A helix carrying greasy and charged side chains, next to a strand rich in basic residues, poses an awkward chemical problem: a binder has to cover the nonpolar surface while compensating any polar group it takes away from water. That was the site on this target, a putative phage-related baseplate assembly protein (GPW-like) from Campylobacterales, and the binder was a nanobody. All structures and binding effects here were predicted by computation, and none is an experimental finding.

Target sequence: MSYLITLEDSIKRILLTPLGTRVMLPTFGSKLHTLIDKRADQTWKLLFISYVYEALKKWEPRAKIRKAIPNIDAVSGEVTISLELESADANQIQKLEIVYASA

Starting nanobody: QVQLVESGGGLVQAGGSLRLSCAASGFTLGVWRMEWYRQAPGKEREGVAVLLMFGHGTRYADSVKGRFTISRDNAKNTVYLQMNSLKPEDTAVYYCNVEGFDDDGYLLDYWGQGTQVTVSA

Structure prediction before any mutation:
């Protein structure tokens, strides 16, 4: 059986899977889990962006990322990732919000 | 203004060595993804060696593993490609690429002008 996995679903699987948790494919996923309990300063934001970019570059080459911003809700502690992806025709920008961690 | 300038290309006999340099100005290389690409006449550009963002590792194309080494000198803000045991099939224009993000989260994608490497039989 096969089915078409949407680009959004693929990106979510990559970012939400901690590295090393798939026994037969331990390099699949991202290192985002290592940042959840850290202070969200400018260094944290840069590391967050780098972990997102390198994970997607490796596992989802269809993702043409134009912009990536981590967001933390100060009240709830919810962590989201705002992505802008280039469309196939390069005339439109697709925007994606991914909840990484919710309070 | 961000600039990347490659140097160190030239003509070399098969089995020889060359060291390419990519000097950056206008930003600090040490955080961002750095990659060497090459393009032979009539072929698509291909990645050769990469330093991942934040120094999370290096990767090489299978055709150059064991012969090429990517490195960085932070004091000189320069990336190198050491090319040993060169073969005629390594003949190409070699390009330096840097990918990073600005303060607003936009992807920055910078390229140098390229440097020619020619390996004679």
């Amino acid at each position: 059986m096969s089915y078409l996995i949407t680009l959004e679903d693929s990106i979510k699987r990559i970012l939400l899977t901690p590295l090393g948790t798939r026994v037969m494919l331990p390099t699949f996923g991202s290192k985002l889990h290592t940042l959840i309990d850290k202070r969200a300063d400018q260094t944290w934001k840069l590391l967050f962006i780098s972990y997102v970019y390198e994970a997607l570059k490796k596992w989802e080459p269809r993702a043409k990322i134009r912009k990536a911003i981590p967001n933390i809700d100060a009240v709830s502690g919810e962590v989201t990732i705002s992505l802008e992806l280039e469309s196939a025709d390069a005339n439109q920008i697709q925007k994606l919000e991914i909840v990484y961690a919710s309070a | 203004q961000v600039q990347l300038v490659e140097s160190g290309g030239g003509l070399v006999q098969a089995g020889g060595s060359l060291r390419l340099s990519c000097a950056a100005s206008g930003f600090t290389l040490g955080v961002w993804r750095m990659e060497w690409y090459r393009q032979a006449p009539g072929k698509e550009r291909e990645g050769v060696a990469v330093l991942l963002m934040f120094g999370h590792g290096t990767r090489y194309a299978d055709s150059v593993k064991g012969r090429f080494t990517i490195s960085r000198d932070n004091a000189k803000n320069t990336v190198y490609l050491q090319m040993n045991s060169l073969k005629p099939e390594d003949t190409a224009v070699y390009y330096c690429n840097v990918e990073g993000f600005d303060d607003d989260g936009y992807l920055l994608d910078y390229w140098g002008q390229g440097t020619q490497v020619t390996v004679s039989a």

Numbering runs sequentially along each chain, without an antibody scheme. Every replacement was in the nanobody, and each mutant was built from and compared with the baseline, meaning the best design up to that point.

M53L, in CDR2, was predicted to impair binding. The methionine had rested against the target's helical S50, Y53 and E54, with a backbone hydrogen bond to E54. The leucine mutant could not be placed reliably, perhaps because a branched side chain fits less well than a flexible, linear one.

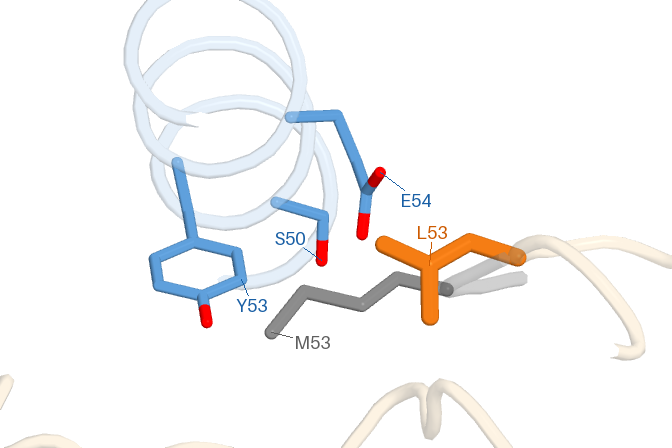
M53L beside target S50, Y53 and E54, with the old side chain gray, the new one orange and target residues blue. These views use one predicted model apiece and draw its polar contacts as dashes; the text follows the consensus of the predictions, so the two can differ.

When L107F was applied in CDR3, predicted binding strengthened, and this became the baseline. Both residues lay against target Y53 and R66 and made a backbone hydrogen bond with R66. Since the partners were unchanged, the gain may have come from a flat ring better suiting the neighboring tyrosine and arginine.

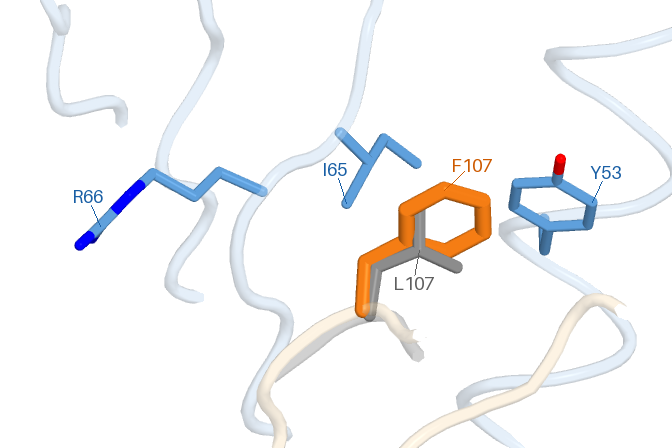
L107F with target Y53, I65 and R66.

With F107H present, the binder's modelled hold loosened. Histidine kept phenylalanine's contacts and added a hydrogen bond to target Y53, while binder Y106 picked up contact with target R66. Those additions apparently did not make up for a smaller, more polar ring.

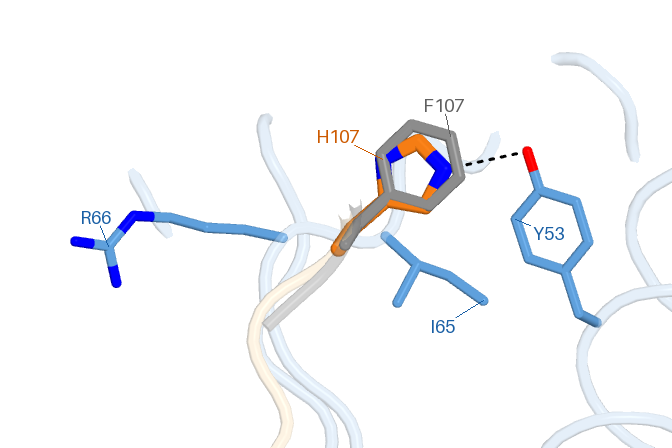
F107H with target Y53, I65 and R66.

Y106D/F107Y was predicted to impair binding severely. The original pair had covered target K67, Y53 and R66, but the mutant had no trustworthy binding mode. The new charge and the added hydroxyl came together, so this mutant could not separate their effects.

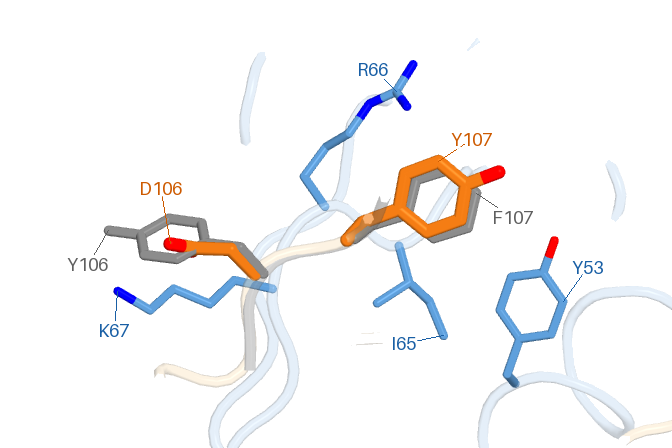
Y106D/F107Y with target Y53, I65, R66 and K67.

When E99Y was applied in CDR3, computed binding weakened sharply and the placement became uncertain. Glutamate had made a hydrogen bond to target Y53 and a salt bridge with target K57. Tyrosine can hydrogen-bond, but lacks the charge that presumably suited the lysine.

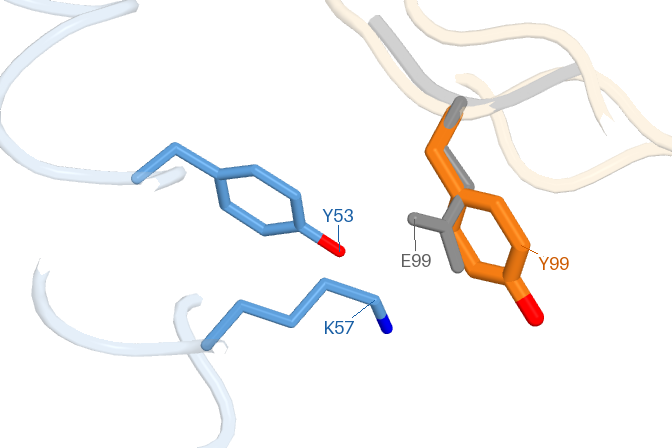
E99Y laid onto the baseline pose, with target Y53 and K57.

With G105E in CDR3, the predicted hold loosened greatly, leaving no dependable pose. Glycine had formed a backbone hydrogen bond with A68 on the target's strand. A side chain may have crowded that close approach or disfavored the loop shape it required.

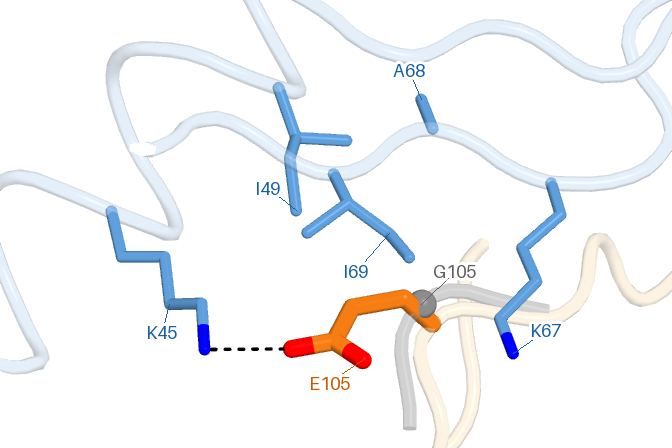
G105E with target K45, I49, K67, A68 and I69.

D104Q/Y106Q was predicted to impair binding substantially. Position 104 only grazed target K67 and I69 before and after, and Q106 lay against K67 as tyrosine had. The contacts did not explain the drop.

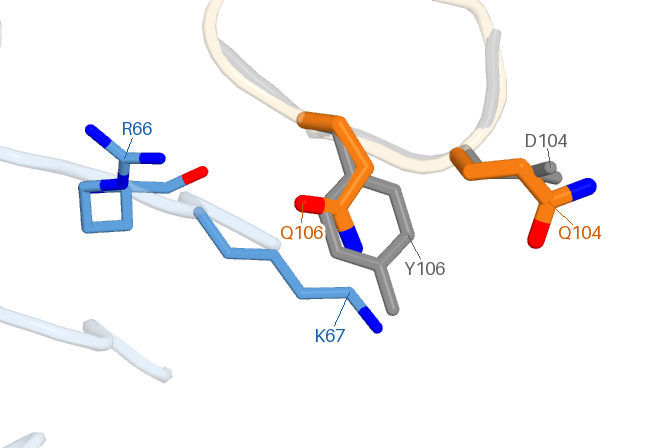
D104Q/Y106Q with target R66 and K67.

When D104Y was applied, expected binding stayed about the same, and the baseline was retained. Tyrosine, like aspartate, merely brushed target K67 and I69. That suggested a peripheral position where a negative charge was not essential.

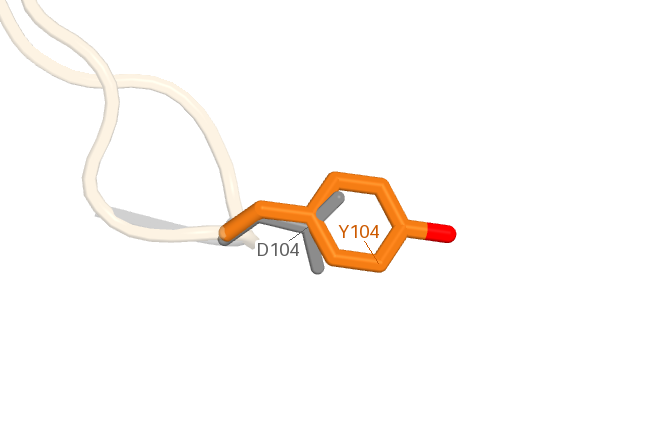
D104Y, with no target residue close enough to be drawn.

With M53N/F107W present, the modelled hold became far looser and the binder's position unclear. Both original residues had leaned on target Y53, one from CDR2 and one from CDR3. Asparagine's short polar side chain, tryptophan's bulk, or both could have been responsible.

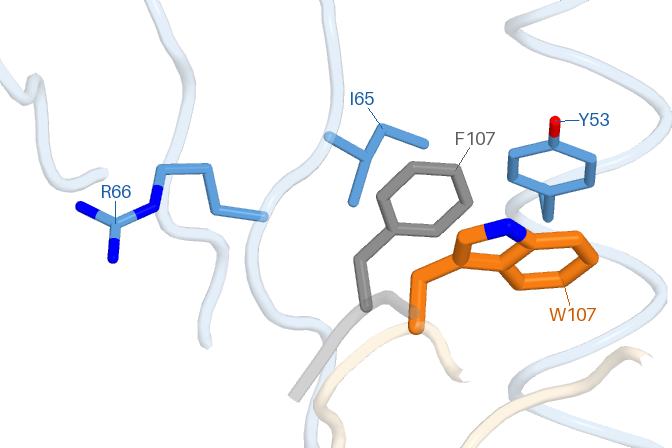
The F107W replacement of M53N/F107W, with target Y53, I65 and R66.

F107I was predicted to impair binding heavily. Isoleucine still met target Y53 and R66 and kept the backbone hydrogen bond, so lost partners were not the explanation. Taken with leucine and histidine, it suggested a preference for a side chain both flat and nonpolar.

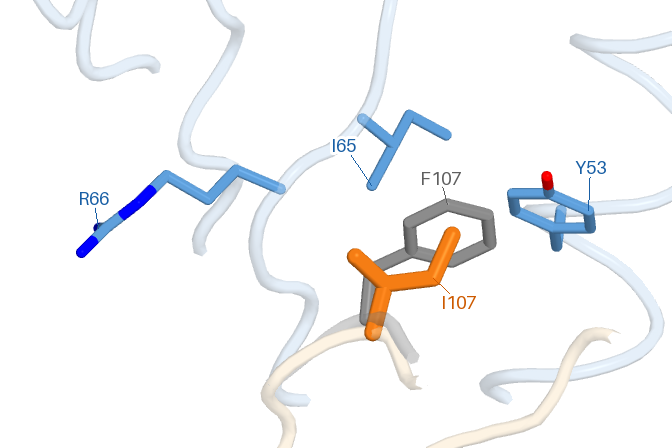
F107I with target Y53, I65 and R66.

When Y106D was applied alone, predicted binding weakened drastically, with no convincing pose. Tyrosine had rested on target K67, and an acid might have seemed a natural partner for that lysine. One possibility is that it upset a loop already carrying aspartates at 102 to 104. This replacement could have sufficed for the earlier Y106D/F107Y result, leaving F107Y unresolved.

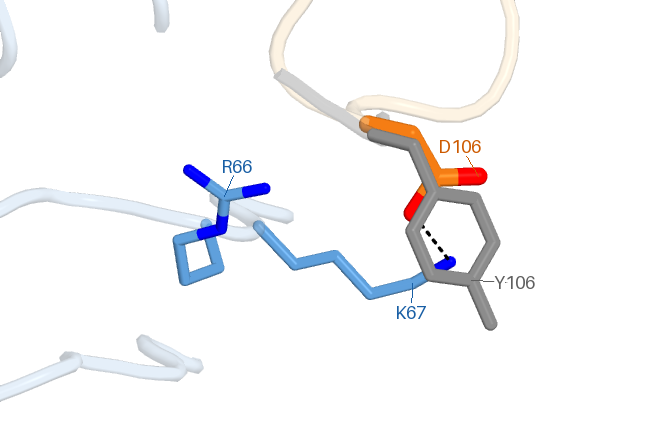
Y106D with target R66 and K67.

With G30D/F54P, spanning CDR1 and CDR2, the computed hold tightened, and both replacements entered the baseline. Binder G30 had made no consistent contact, whereas D30 reached target L46. Binder F54 had covered target L46, L47 and S50; proline instead made a backbone hydrogen bond to S50.

Nearby, binder W32 left target L46, binder V31 settled against L46 and S50, and binder R33 gained contact with target Y53. The loops seemed to have reseated on the helix, though neither replacement could be credited alone.

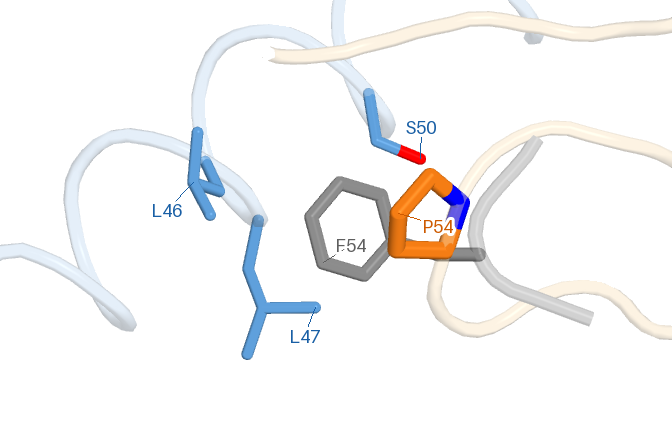
The F54P replacement of G30D/F54P, with target L46, L47 and S50.

D30W/G55F was predicted to impair binding badly, and no reliable complex emerged. Binder D30 had touched target L46, while G55 in CDR2 had made a backbone hydrogen bond to K31 in a target loop. Either large ring might have obstructed the fit, and losing glycine might also have strained CDR2.

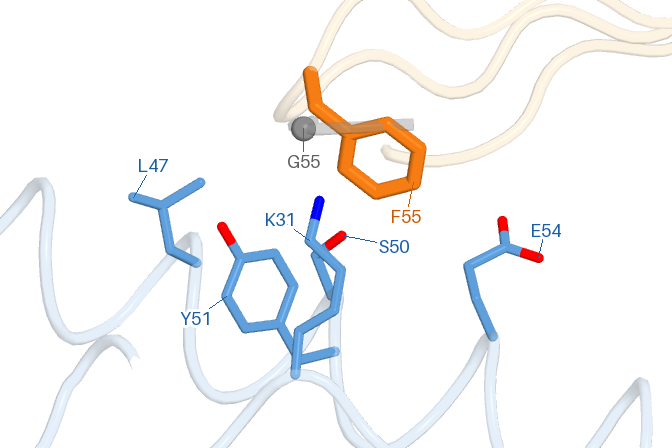
The G55F replacement of D30W/G55F laid onto the baseline pose, with target K31, L47, S50, Y51 and E54.

When Y106Q was applied alone, predicted binding strengthened, and it was carried forward. Tyrosine had lain against target R66 and K67. Glutamine only skimmed them, but binder F107 gained contact with target I65, so a slimmer, neutral neighbor may have let that ring settle in. The contrast with D104Q/Y106Q could have reflected either D104Q or the intervening G30D/F54P.

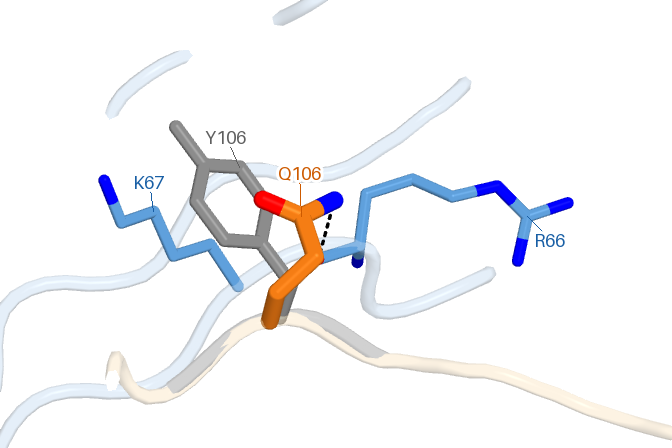
Y106Q with target R66 and K67.

With L52F/F107M present, the expected hold loosened. Position 52 in CDR2 stayed against target E54. Methionine at 107 kept its contacts with target R66 but exchanged Y53 and I65 for K64. That fitted a preference for phenylalanine, although L52F may have contributed too.

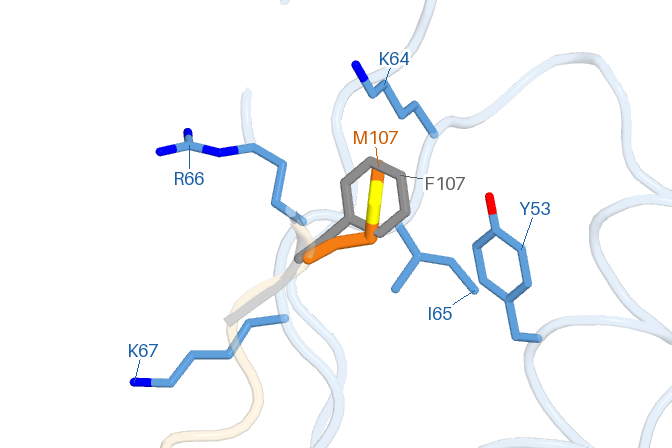
The F107M replacement of L52F/F107M, with target Y53, K64, I65, R66 and K67.

E99Q was predicted to impair binding severely, and its pose was doubtful. Glutamine has nearly glutamate's shape and could in principle still hydrogen-bond to target Y53, but cannot form the salt bridge with target K57. Together with E99Y, this pointed to the charge itself.

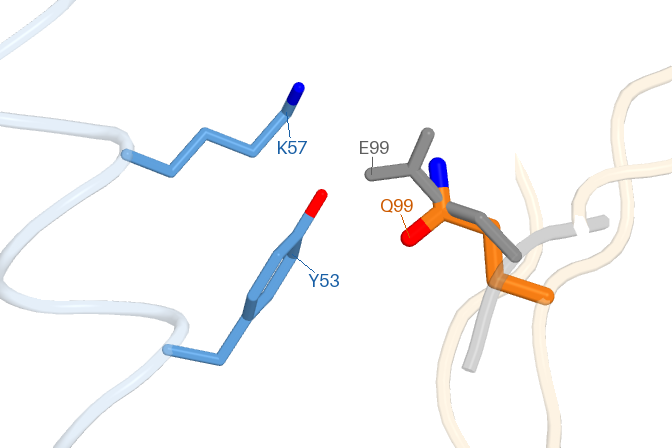
E99Q laid onto the baseline pose, with target Y53 and K57.

When F101N was applied in CDR3, modelled binding weakened greatly, without a credible placement. Phenylalanine had bridged target I49 and Y53 on the helix and I65 and A68 on the strand. A small polar amide was probably a poor cover for that largely hydrophobic patch.

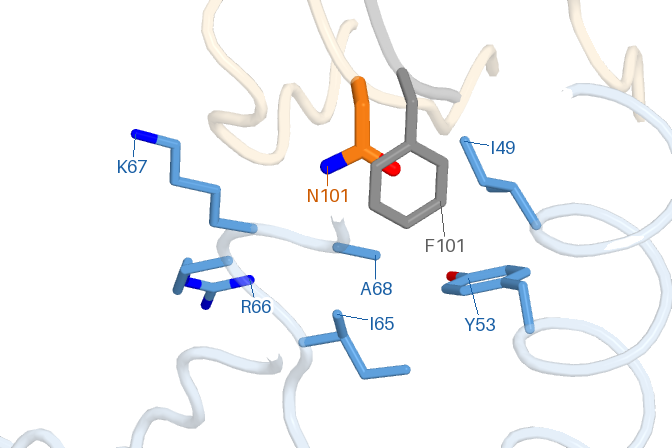
F101N laid onto the baseline pose, with target I49, Y53, I65, R66, K67 and A68.

With P54I present, the predicted hold loosened considerably. Isoleucine touched target L47 but lost the backbone hydrogen bond to S50. Binder V31 also came off target S50, and binder R33 lost its packing against target Y53 and E54. Proline's constrained backbone therefore seemed to help seat the neighboring residues as well.

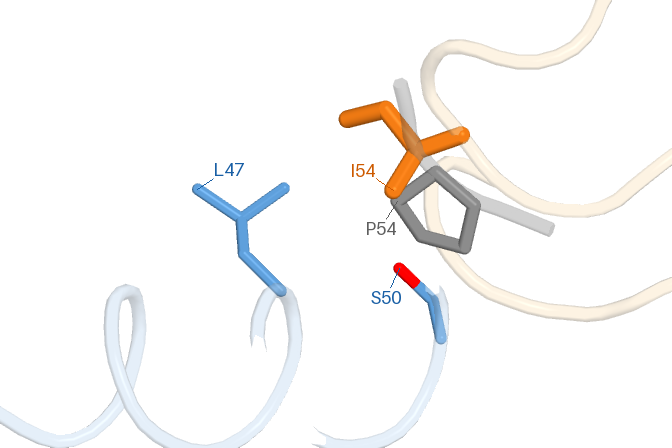
P54I with target L47 and S50.

The best design overall carried G30D/F54P/Y106Q/L107F. It was predicted to bind far better than the starting nanobody, with moderate confidence in the modelled interface.

Final nanobody: QVQLVESGGGLVQAGGSLRLSCAASGFTLDVWRMEWYRQAPGKEREGVAVLLMPGHGTRYADSVKGRFTISRDNAKNTVYLQMNSLKPEDTAVYYCNVEGFDDDGQFLDYWGQGTQVTVSA

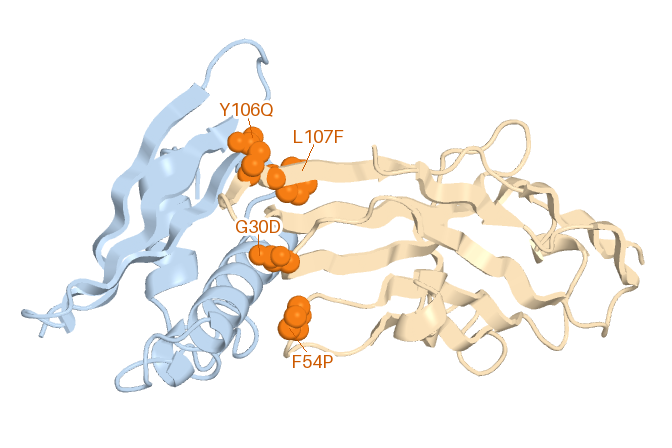
The whole final complex, with the target pale blue, the binder pale orange and side chains that differ from the start as orange spheres.

The predictions favored a binder that surrounded target Y53 while gripping both helix and strand. In CDR3, that meant a negative charge at 99 for target K57, phenylalanine at 101 over the hydrophobic patch, and phenylalanine at 107 against target Y53, I65 and R66. Binder G105 and F107 supplied backbone hydrogen bonds to the strand. Neutral glutamine was preferred at 106 in the final background, and 104 tolerated tyrosine.

Along the helix, the models favored methionine at binder position 53 and proline at 54. Binder V31, R33 and H56 also carried contacts, including a salt bridge from R33 to target E54, but were never varied, and G55 was changed only in combination. The predictions argued against neutralizing 99, putting a small polar residue at 101, glutamate at 105 or aspartate at 106, and using leucine at 53, isoleucine at 54, or histidine or a branched aliphatic residue at 107.